Mutations in a minibinder against a Vagococcus salmoninarum protein

The target was the protein-glutamine gamma-glutamyltransferase-like C-terminal domain-containing protein of Vagococcus salmoninarum.

Target sequence: MSELVRWYWLLLRNKWFPPKEFQHAYYRLLKQLERLIPRERNQTLADYVKLLSLKNPDWEKPLQRLTTTYEQAYYSQVSSQPFSPQSKNDFLASIRLGIKEQHQQYYQKLPFHQNKAKKDR

Starting binder sequence: SDYEKFMLLIEFGKLASAYNNGDISYKDFIKKTLKVIEKYEKLAKPEDMPYVKAMKKQLKRIKRLAEEGKDLYDDIEILMDIMEPYIFERN

Here is the predicted structure of the unmutated complex.
């Protein structure tokens, strides 16, 4: 199953059945982003967003707002948080940008004819 | 095939959306979702049967909650979470 299929499912799931809990949605998005562009073990969420924003400035606003919302809840010891309309829009924008980056990584891979030895196939 | 399994996940997503929007009743949602799970079962290999069993168990819970007039949103999300590893090869 290709990584593009995972991104499209995340998009459709968020459109069709929006997550009720912000923290669950943010975690799913973060894990999918980390599959796309690896995050170092000691890299803060703020530094990770900055890394993504250097690759594509369009990442900055939606991811900064989402990450700020997430970190504010964490430091306030709030375990759950309702989904605001702005956060819903920022999630959808972030997912669409992830699809775009996944397509770009696929195209960059084609000119180099890279063979992945990750699996025995 | 993995494509057929993904198309069933899409079908379920549309059912969940229709229910959440008030376009279908909980009875129609449950009936049509059972048909989706039965199609997954037909595609399942022996190693997939725990996922199918978990889907059926979760749908029975959703039916009980619905008959009690309770909110189904969280439990529909759990059903999606059960279906995703079946499709995306997560154990």
């Amino acid at each position: 199953m290709s990584e593009l299929v995972r991104w499209y499912w995340l998009l459709l799931r968020n459109k069709w059945f929006p997550p009720k809990e912000f923290q669950h949605a943010y975690y799913r998005l973060l894990k999918q982003l980390e599959r796309l562009i690896p995050r170092e073990r000691n890299q803060t969420l703020a530094d990770y967003v900055k890394l993504l924003s250097l690759k594509n400035p369009d990442w900055e606003k939606p991811l900064q707002r989402l990450t700020t919302t997430y970190e504010q809840a964490y430091y306030s010891q709030v375990s759950s948080q309702p989904f605001s309309p702005q956060s819903k829009n920022d999630f959808l924008a972030s997912i669409r940008l992830g699809i775009k980056e996944q397509h770009q990584q696929y195209y960059q891979k084609l000119p180099f004819h890279q063979n992945k030895a990750k699996k025995d196939r | 095939s993995d494509y057929e399994k993904f198309m069933l996940l899409i079908e379920f997503g549309k059912l969940a959306s229709a229910y959440n929007n008030g376009d279908i009743s909980y009875k129609d949602f449950i009936k049509k979702t059972l048909k989706v799970i039965e199609k997954y079962e037909k595609l399942a290999k022996p190693e997939d049967m725990p996922y199918v069993k978990a889907m059926k168990k979760q749908l029975k819970r959703i039916k009980r909650l619905a008959e009690e007039g309770k909110d189904l949103y969280d439990d529909i999300e759990i059903l999606m979470d059960i279906m995703e590893p079946y499709i995306f090869e997560r154990n």

All structures and binding effects reported here were computed, and none was measured in a laboratory.

Design 1. E38K/E77D left predicted binding essentially unchanged. Binder position 38, in helix 2, made no lasting target contact with either charge. In helix 4, the shorter Asp77 kept the glutamate's packing on target Phe17 and backbone hydrogen bond to target Arg13, and added a salt bridge to that arginine. Binder Tyr73, however, stopped packing on target Pro18. The starting design remained the incumbent.

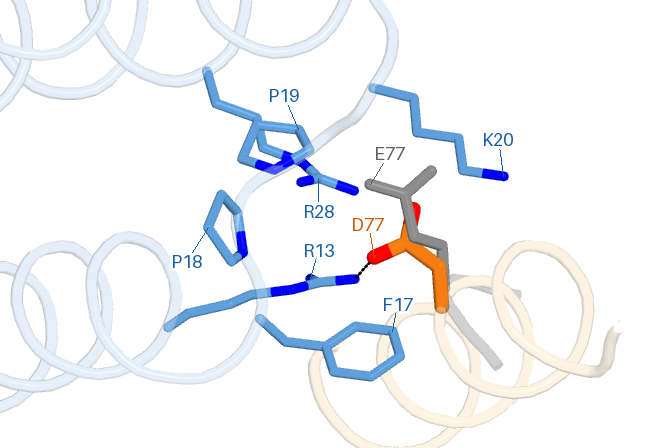
E77D near target Arg13 and Phe17, with the old side chain gray, the new one orange and target residues blue. Each close-up shows one of several predicted models, with close polar atoms joined by dashes; the text counts only contacts that most of the models share.

Design 2. L9V/E77H came out far behind in the prediction, with no reliable binding mode, and was discarded. Binder Leu9, in helix 1, had rested against target Trp9, which a shorter valine may not reach. His77 removed an acid near the target's arginines. Either change could have been responsible.

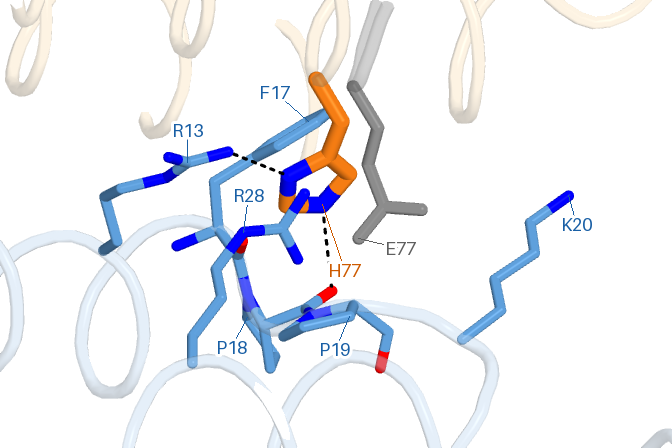
E77H with target Arg13, Phe17 and Arg28.

Design 3. F6L/I76Q was predicted to impair binding severely and was rejected. Binder Phe6, in helix 1, had covered target Val5 and Trp9, while binder Ile76, in helix 4, had touched target Phe17. The variant could not be placed with confidence. A polar glutamine may suit an aromatic face poorly, although the smaller leucine could also have contributed.

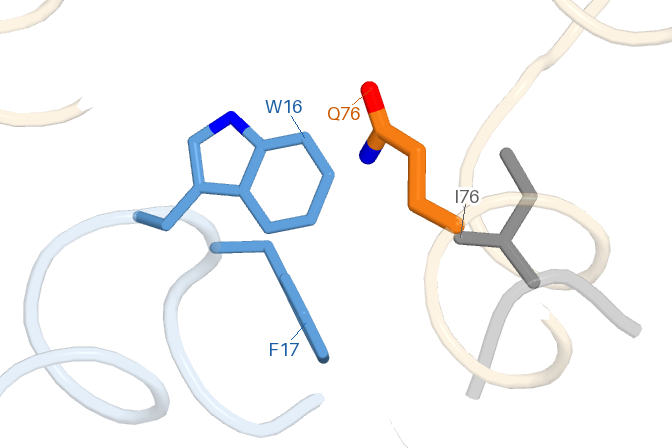
I76Q beside target Trp16 and Phe17.

Design 4. G13Q/Y73W underperformed heavily in silico, leaving the incumbent in place. Binder Gly13, in helix 1, had only grazed target Trp9 and Trp16. Binder Tyr73 had packed on target Phe17, Pro18 and Lys20 and hydrogen-bonded to the Pro18 backbone. No dependable complex emerged, perhaps because tryptophan is bulkier and lacks the tyrosine hydroxyl, or because glutamine put an amide between nonpolar rings.

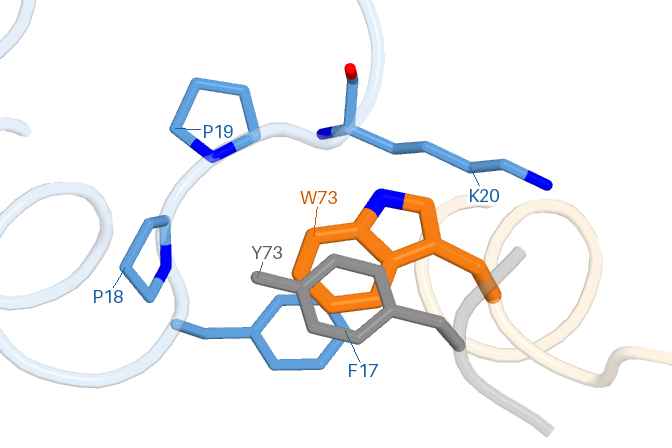
Y73W with target Phe17, Pro18, Pro19 and Lys20.

Design 5. K5L/G13L came out ahead in the prediction and became the incumbent. Binder position 5 had no persistent target contact before or after. Leu13 filled the space left by glycine, packing on target Trp9, Leu12, Arg13 and Trp16. Binder Met80 also reached target Trp9, while binder Ile10 lost target Trp16 and binder Tyr73 stopped packing on target Pro18. Burying this largely hydrophobic patch plausibly explained the gain, and leucine also favors helices more than glycine does, but neither mutation was tested alone.

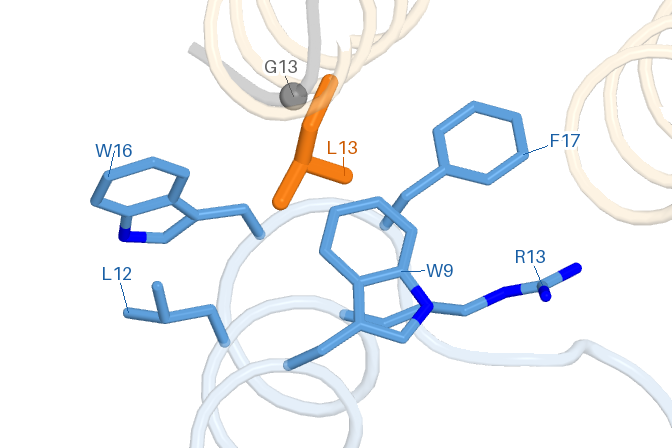
G13L among target Trp9, Leu12, Arg13 and Trp16.

Design 6. F6W/N91L made no appreciable difference in silico and was not retained. Binder Trp6 covered target Val5 and Trp9 just as phenylalanine had. At the binder's C terminus, Leu91 packed on target Ser2, which asparagine had scarcely reached. Extra nonpolar bulk at this end of the interface apparently added little.

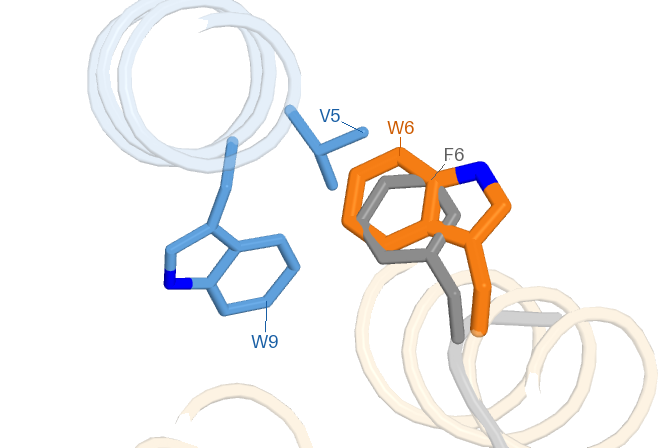
F6W beside target Val5 and Trp9.

Design 7. For L13V/M80L, the predicted effect was neutral, so the incumbent stood. Binder Val13 still met target Trp9 and Trp16 but fell short of Leu12 and Arg13. In helix 4, Leu80 reproduced methionine's packing on target Trp9, Arg13 and Phe17. Binder Glu77 lost target Phe17 and moved its salt bridge from target Arg28 to Arg13, while binder Glu84 picked up Arg28. These conservative aliphatic replacements seemed to be tolerated as a pair.

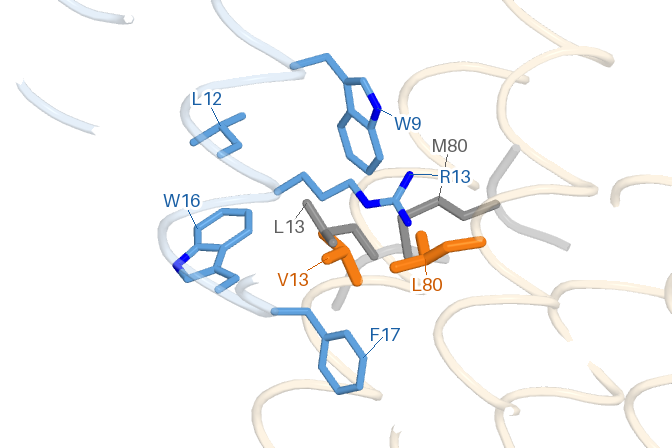
L13V/M80L with target Trp9, Leu12, Arg13, Trp16 and Phe17.

Design 8. L9M/E77W underperformed in silico and was dropped. Binder Met9 preserved the contact with target Trp9. Binder Trp77 packed on target Arg13, Phe17 and Pro19 and made a backbone hydrogen bond to Arg13, but gave up the glutamate's salt bridge to target Arg28, which binder Glu84 took over. The broader packing did not explain the decline. Losing an acid beside the arginines, or gaining methionine's flexibility, may have been costly.

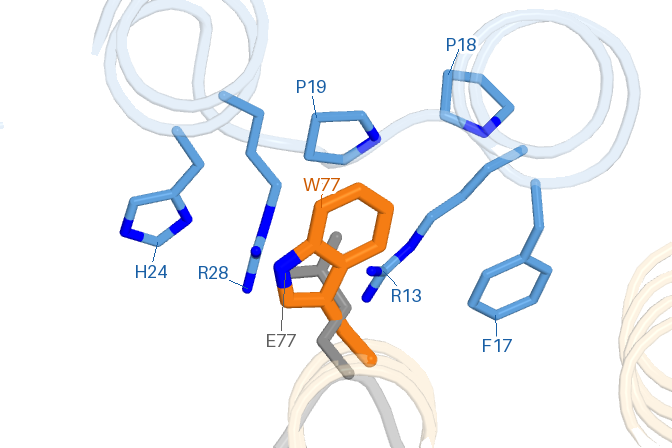
E77W with target Arg13, Phe17, Pro19 and Arg28.

Design 9. The predicted effect of K14R/F88E was negative, and the pair was set aside. Binder Arg14 lay against target Trp16, as lysine had. In helix 4, binder Phe88 had packed on target Val5, Arg6 and Trp9, with a backbone hydrogen bond to Arg6. Glu88 touched only Arg6, forming a salt bridge. An exposed ion pair was probably a poor substitute for the ring's nonpolar coverage.

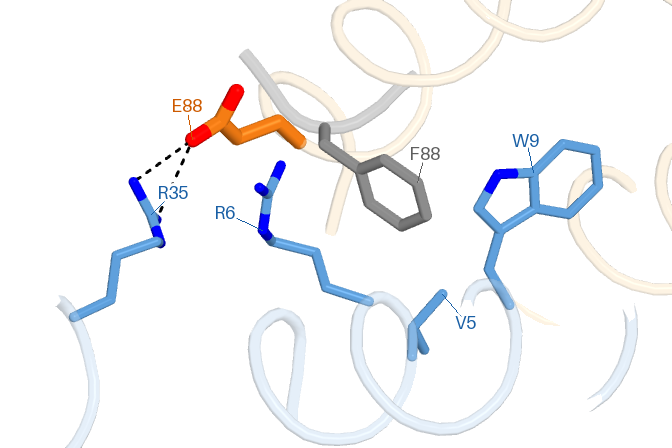
F88E with target Val5, Arg6 and Trp9.

Design 10. L13I/I76F fell far behind in the prediction and was not kept. With no credible complex, neither binder Leu13's fit between the target tryptophans nor binder Ile76's contact with target Phe17 had a clear replacement. Valine, branched like isoleucine, had been tolerated at position 13, so crowding by the ring at position 76 was a reasonable but unconfirmed explanation.

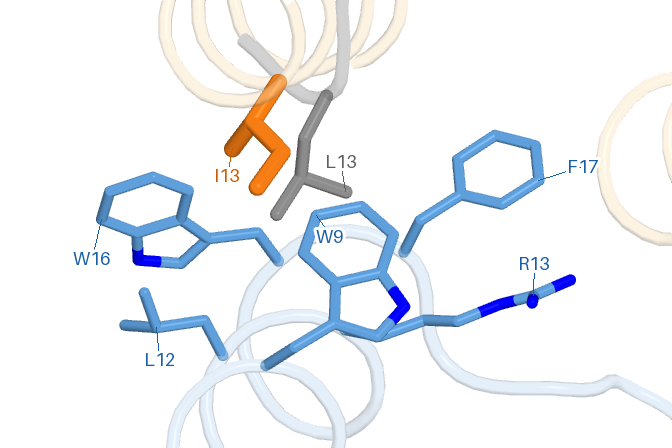
L13I laid onto the earlier design's pose, with target Trp9, Leu12, Arg13 and Trp16.

Design 11. With F6M/L13W, the predicted effect was strongly negative, and the incumbent was kept. Binder Met6 removed the ring facing target Val5 and Trp9, and no trustworthy binding mode was found. Tryptophan at binder position 13 may have been too large for the space that leucine filled between target Trp9 and Trp16.

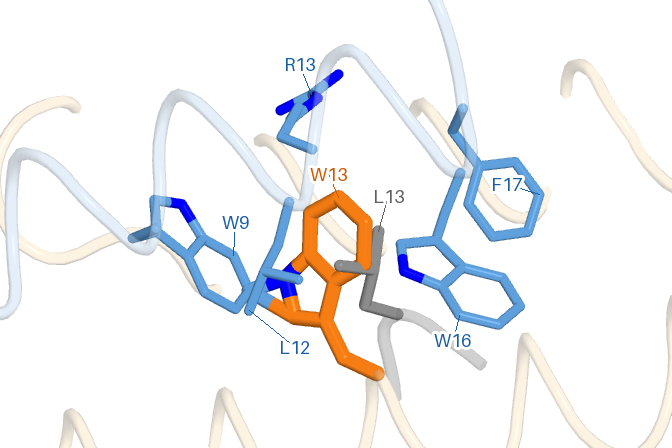
L13W among target Trp9, Leu12, Arg13 and Trp16.

Design 12. Y73D/M80Q was predicted to impair binding sharply and was abandoned. In the incumbent, binder Tyr73 spanned target Phe17, Pro19 and Lys20, and binder Met80 lay against target Trp9, Arg13 and Phe17. The variant had no well-defined placement. Both mutations made neighbors of Phe17 more polar, which likely deprived that ring of its hydrophobic surroundings.

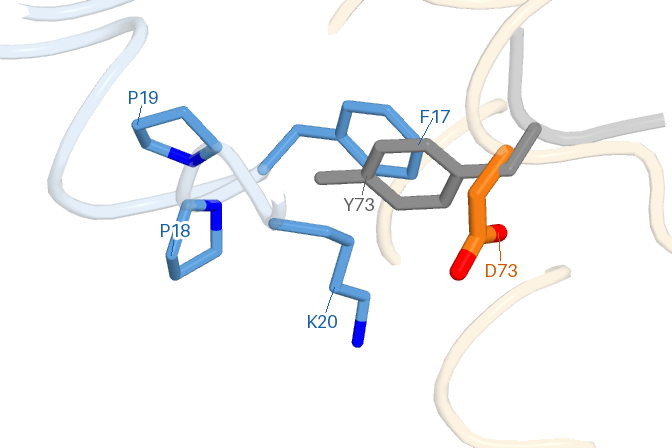
Y73D with target Phe17, Pro18, Pro19 and Lys20.

Design 13. L13E/F88V underperformed by a wide margin in silico and was rejected. The binder shifted, with Glu13 leaving leucine's hydrophobic site for a salt bridge to target Lys15. Binder Val88 kept target Trp9 and the backbone hydrogen bond to target Arg6, but lost packing on Val5 and Arg6. Binder Phe6 and Ile10 also lost target Trp9. The cost of burying a carboxylate may have driven the rearrangement.

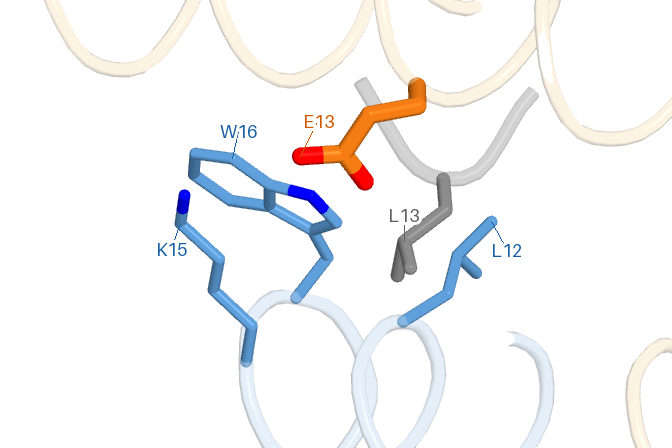
L13E with the old binder laid onto the new pose, showing target Leu12, Lys15 and Trp16.

Design 14. F6L/N20M was predicted to improve binding and replaced the incumbent. Binder Leu6 kept target Val5 but lost Trp9, as did binder Ile10. In helix 1, Met20 packed on target Phe17 as asparagine had, offering a less polar surface that may have suited the ring better. Binder Asp2 reached target Met1, binder Tyr73 hydrogen-bonded to the target Lys20 backbone, and binder Glu77 formed a salt bridge with target Arg13. The tolerance of Leu6 pointed to I76Q as the likelier liability in design 3, although the backgrounds differed.

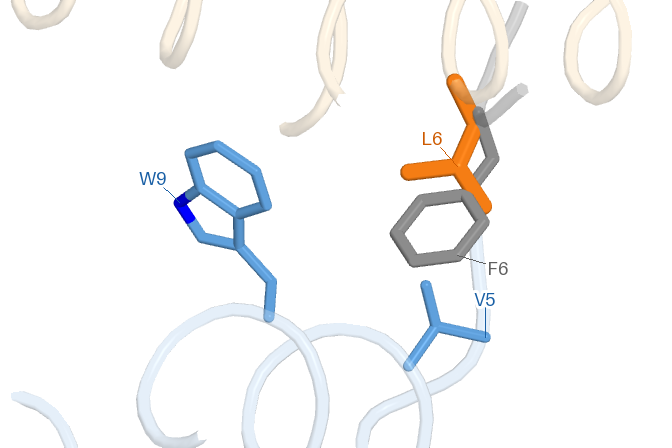
F6L beside target Val5 and Trp9.

Design 15. Y73E/I76V came out far behind in the prediction and was not carried forward. Binder Glu73 still touched target Phe17 but lost tyrosine's packing on target Pro19 and Lys20 and its hydrogen bonds to the Pro18 and Lys20 backbones. Binder Val76 met target Trp16 and Phe17 in a displaced complex, where binder Leu9 moved from target Trp9 to Val5. This suggested that Tyr73 helped anchor the binder on the target loop.

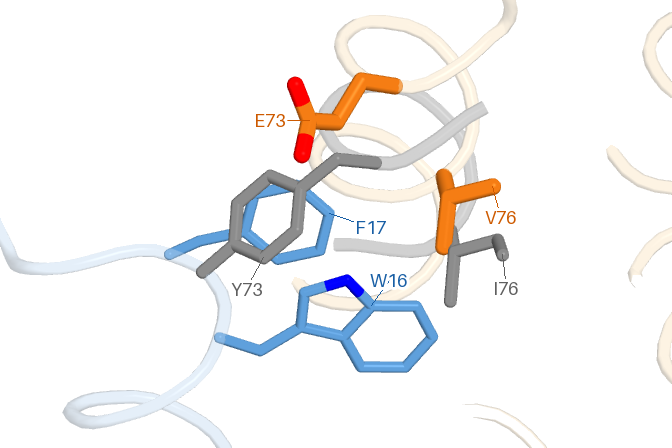
Y73E/I76V with the old binder laid onto the new pose, showing target Trp16 and Phe17.

Design 16. M20A/I87V outperformed the incumbent in silico and succeeded it. Binder Ala20 still packed on target Phe17, so a methyl group apparently sufficed there. In helix 4, Val87 lost isoleucine's marginal contact with target Met1. Binder Glu77 traded its salt bridge to target Arg13 for a backbone hydrogen bond, and binder Tyr73 lost target Pro19 and its hydrogen bond to Lys20. These contacts did not account for the gain.

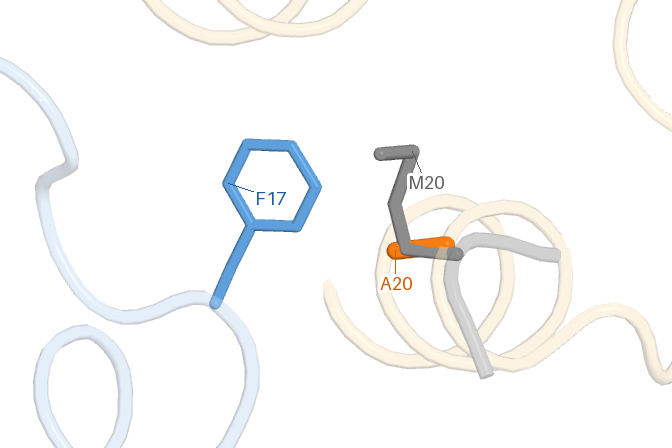
M20A beside target Phe17.

Design 17. The predicted effect of Y73M/M80E was severely negative, and the incumbent stayed. Binder Met73 lacked the ring and hydroxyl that had engaged the target loop from Phe17 to Lys20. Binder Glu80 might have paired with target Arg13, but it placed a charge where methionine had also covered target Trp9 and Phe17. No convincing complex was obtained.

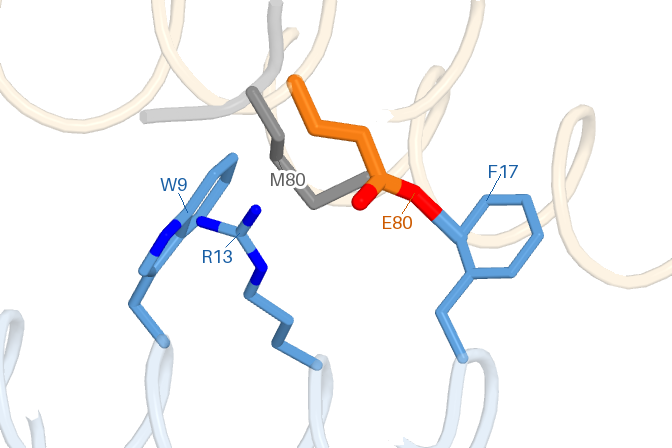
M80E with target Trp9, Arg13 and Phe17.

Design 16 was the best overall. It carried K5L/F6L/G13L/N20A/I87V, had a confidently modelled interface and was predicted to bind far better than the starting design.

Final binder sequence: SDYELLMLLIEFLKLASAYANGDISYKDFIKKTLKVIEKYEKLAKPEDMPYVKAMKKQLKRIKRLAEEGKDLYDDIEILMDIMEPYVFERN

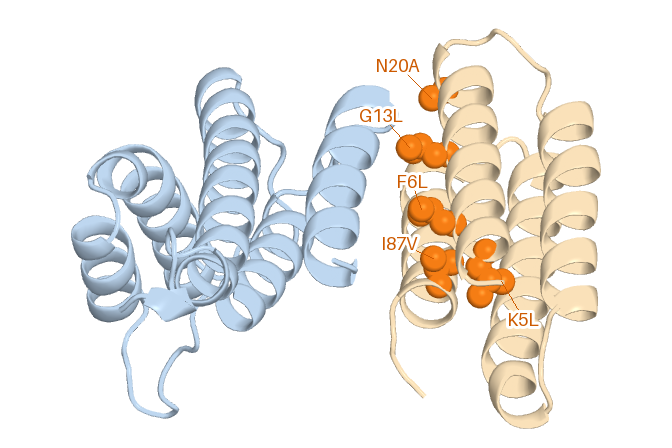
The final complex, with the target pale blue, the binder pale orange and side chains that differ from the start as orange spheres.

Overall, the predictions favored nonpolar coverage of target Trp9, Trp16 and Phe17. In binder helix 1, this meant leucine at position 13, with valine tolerated, leucine at positions 6 and 9, small alanines at 16 and 20, and Ser17 hydrogen-bonded to the target Trp16 backbone. In helix 4, they favored keeping Tyr73 on the target loop, Ile76 against target Phe17, methionine or leucine at position 80, and Phe88 over target Arg6 and Trp9. Binder acids complemented the target's basic residues, with Asp71 pairing with Lys20, Asp81 with Arg13 and Arg28, Glu84 with Arg13, and Glu89 with Arg6. An acid was also preferred at binder position 77.

The predictions disfavored designs that replaced binder Tyr73, put polar or charged side chains at positions 13, 76 or 80, put large rings at 13 or 76, or removed the ring at 88. Because mutations were tested in pairs, these preferences remained inferences for any single position.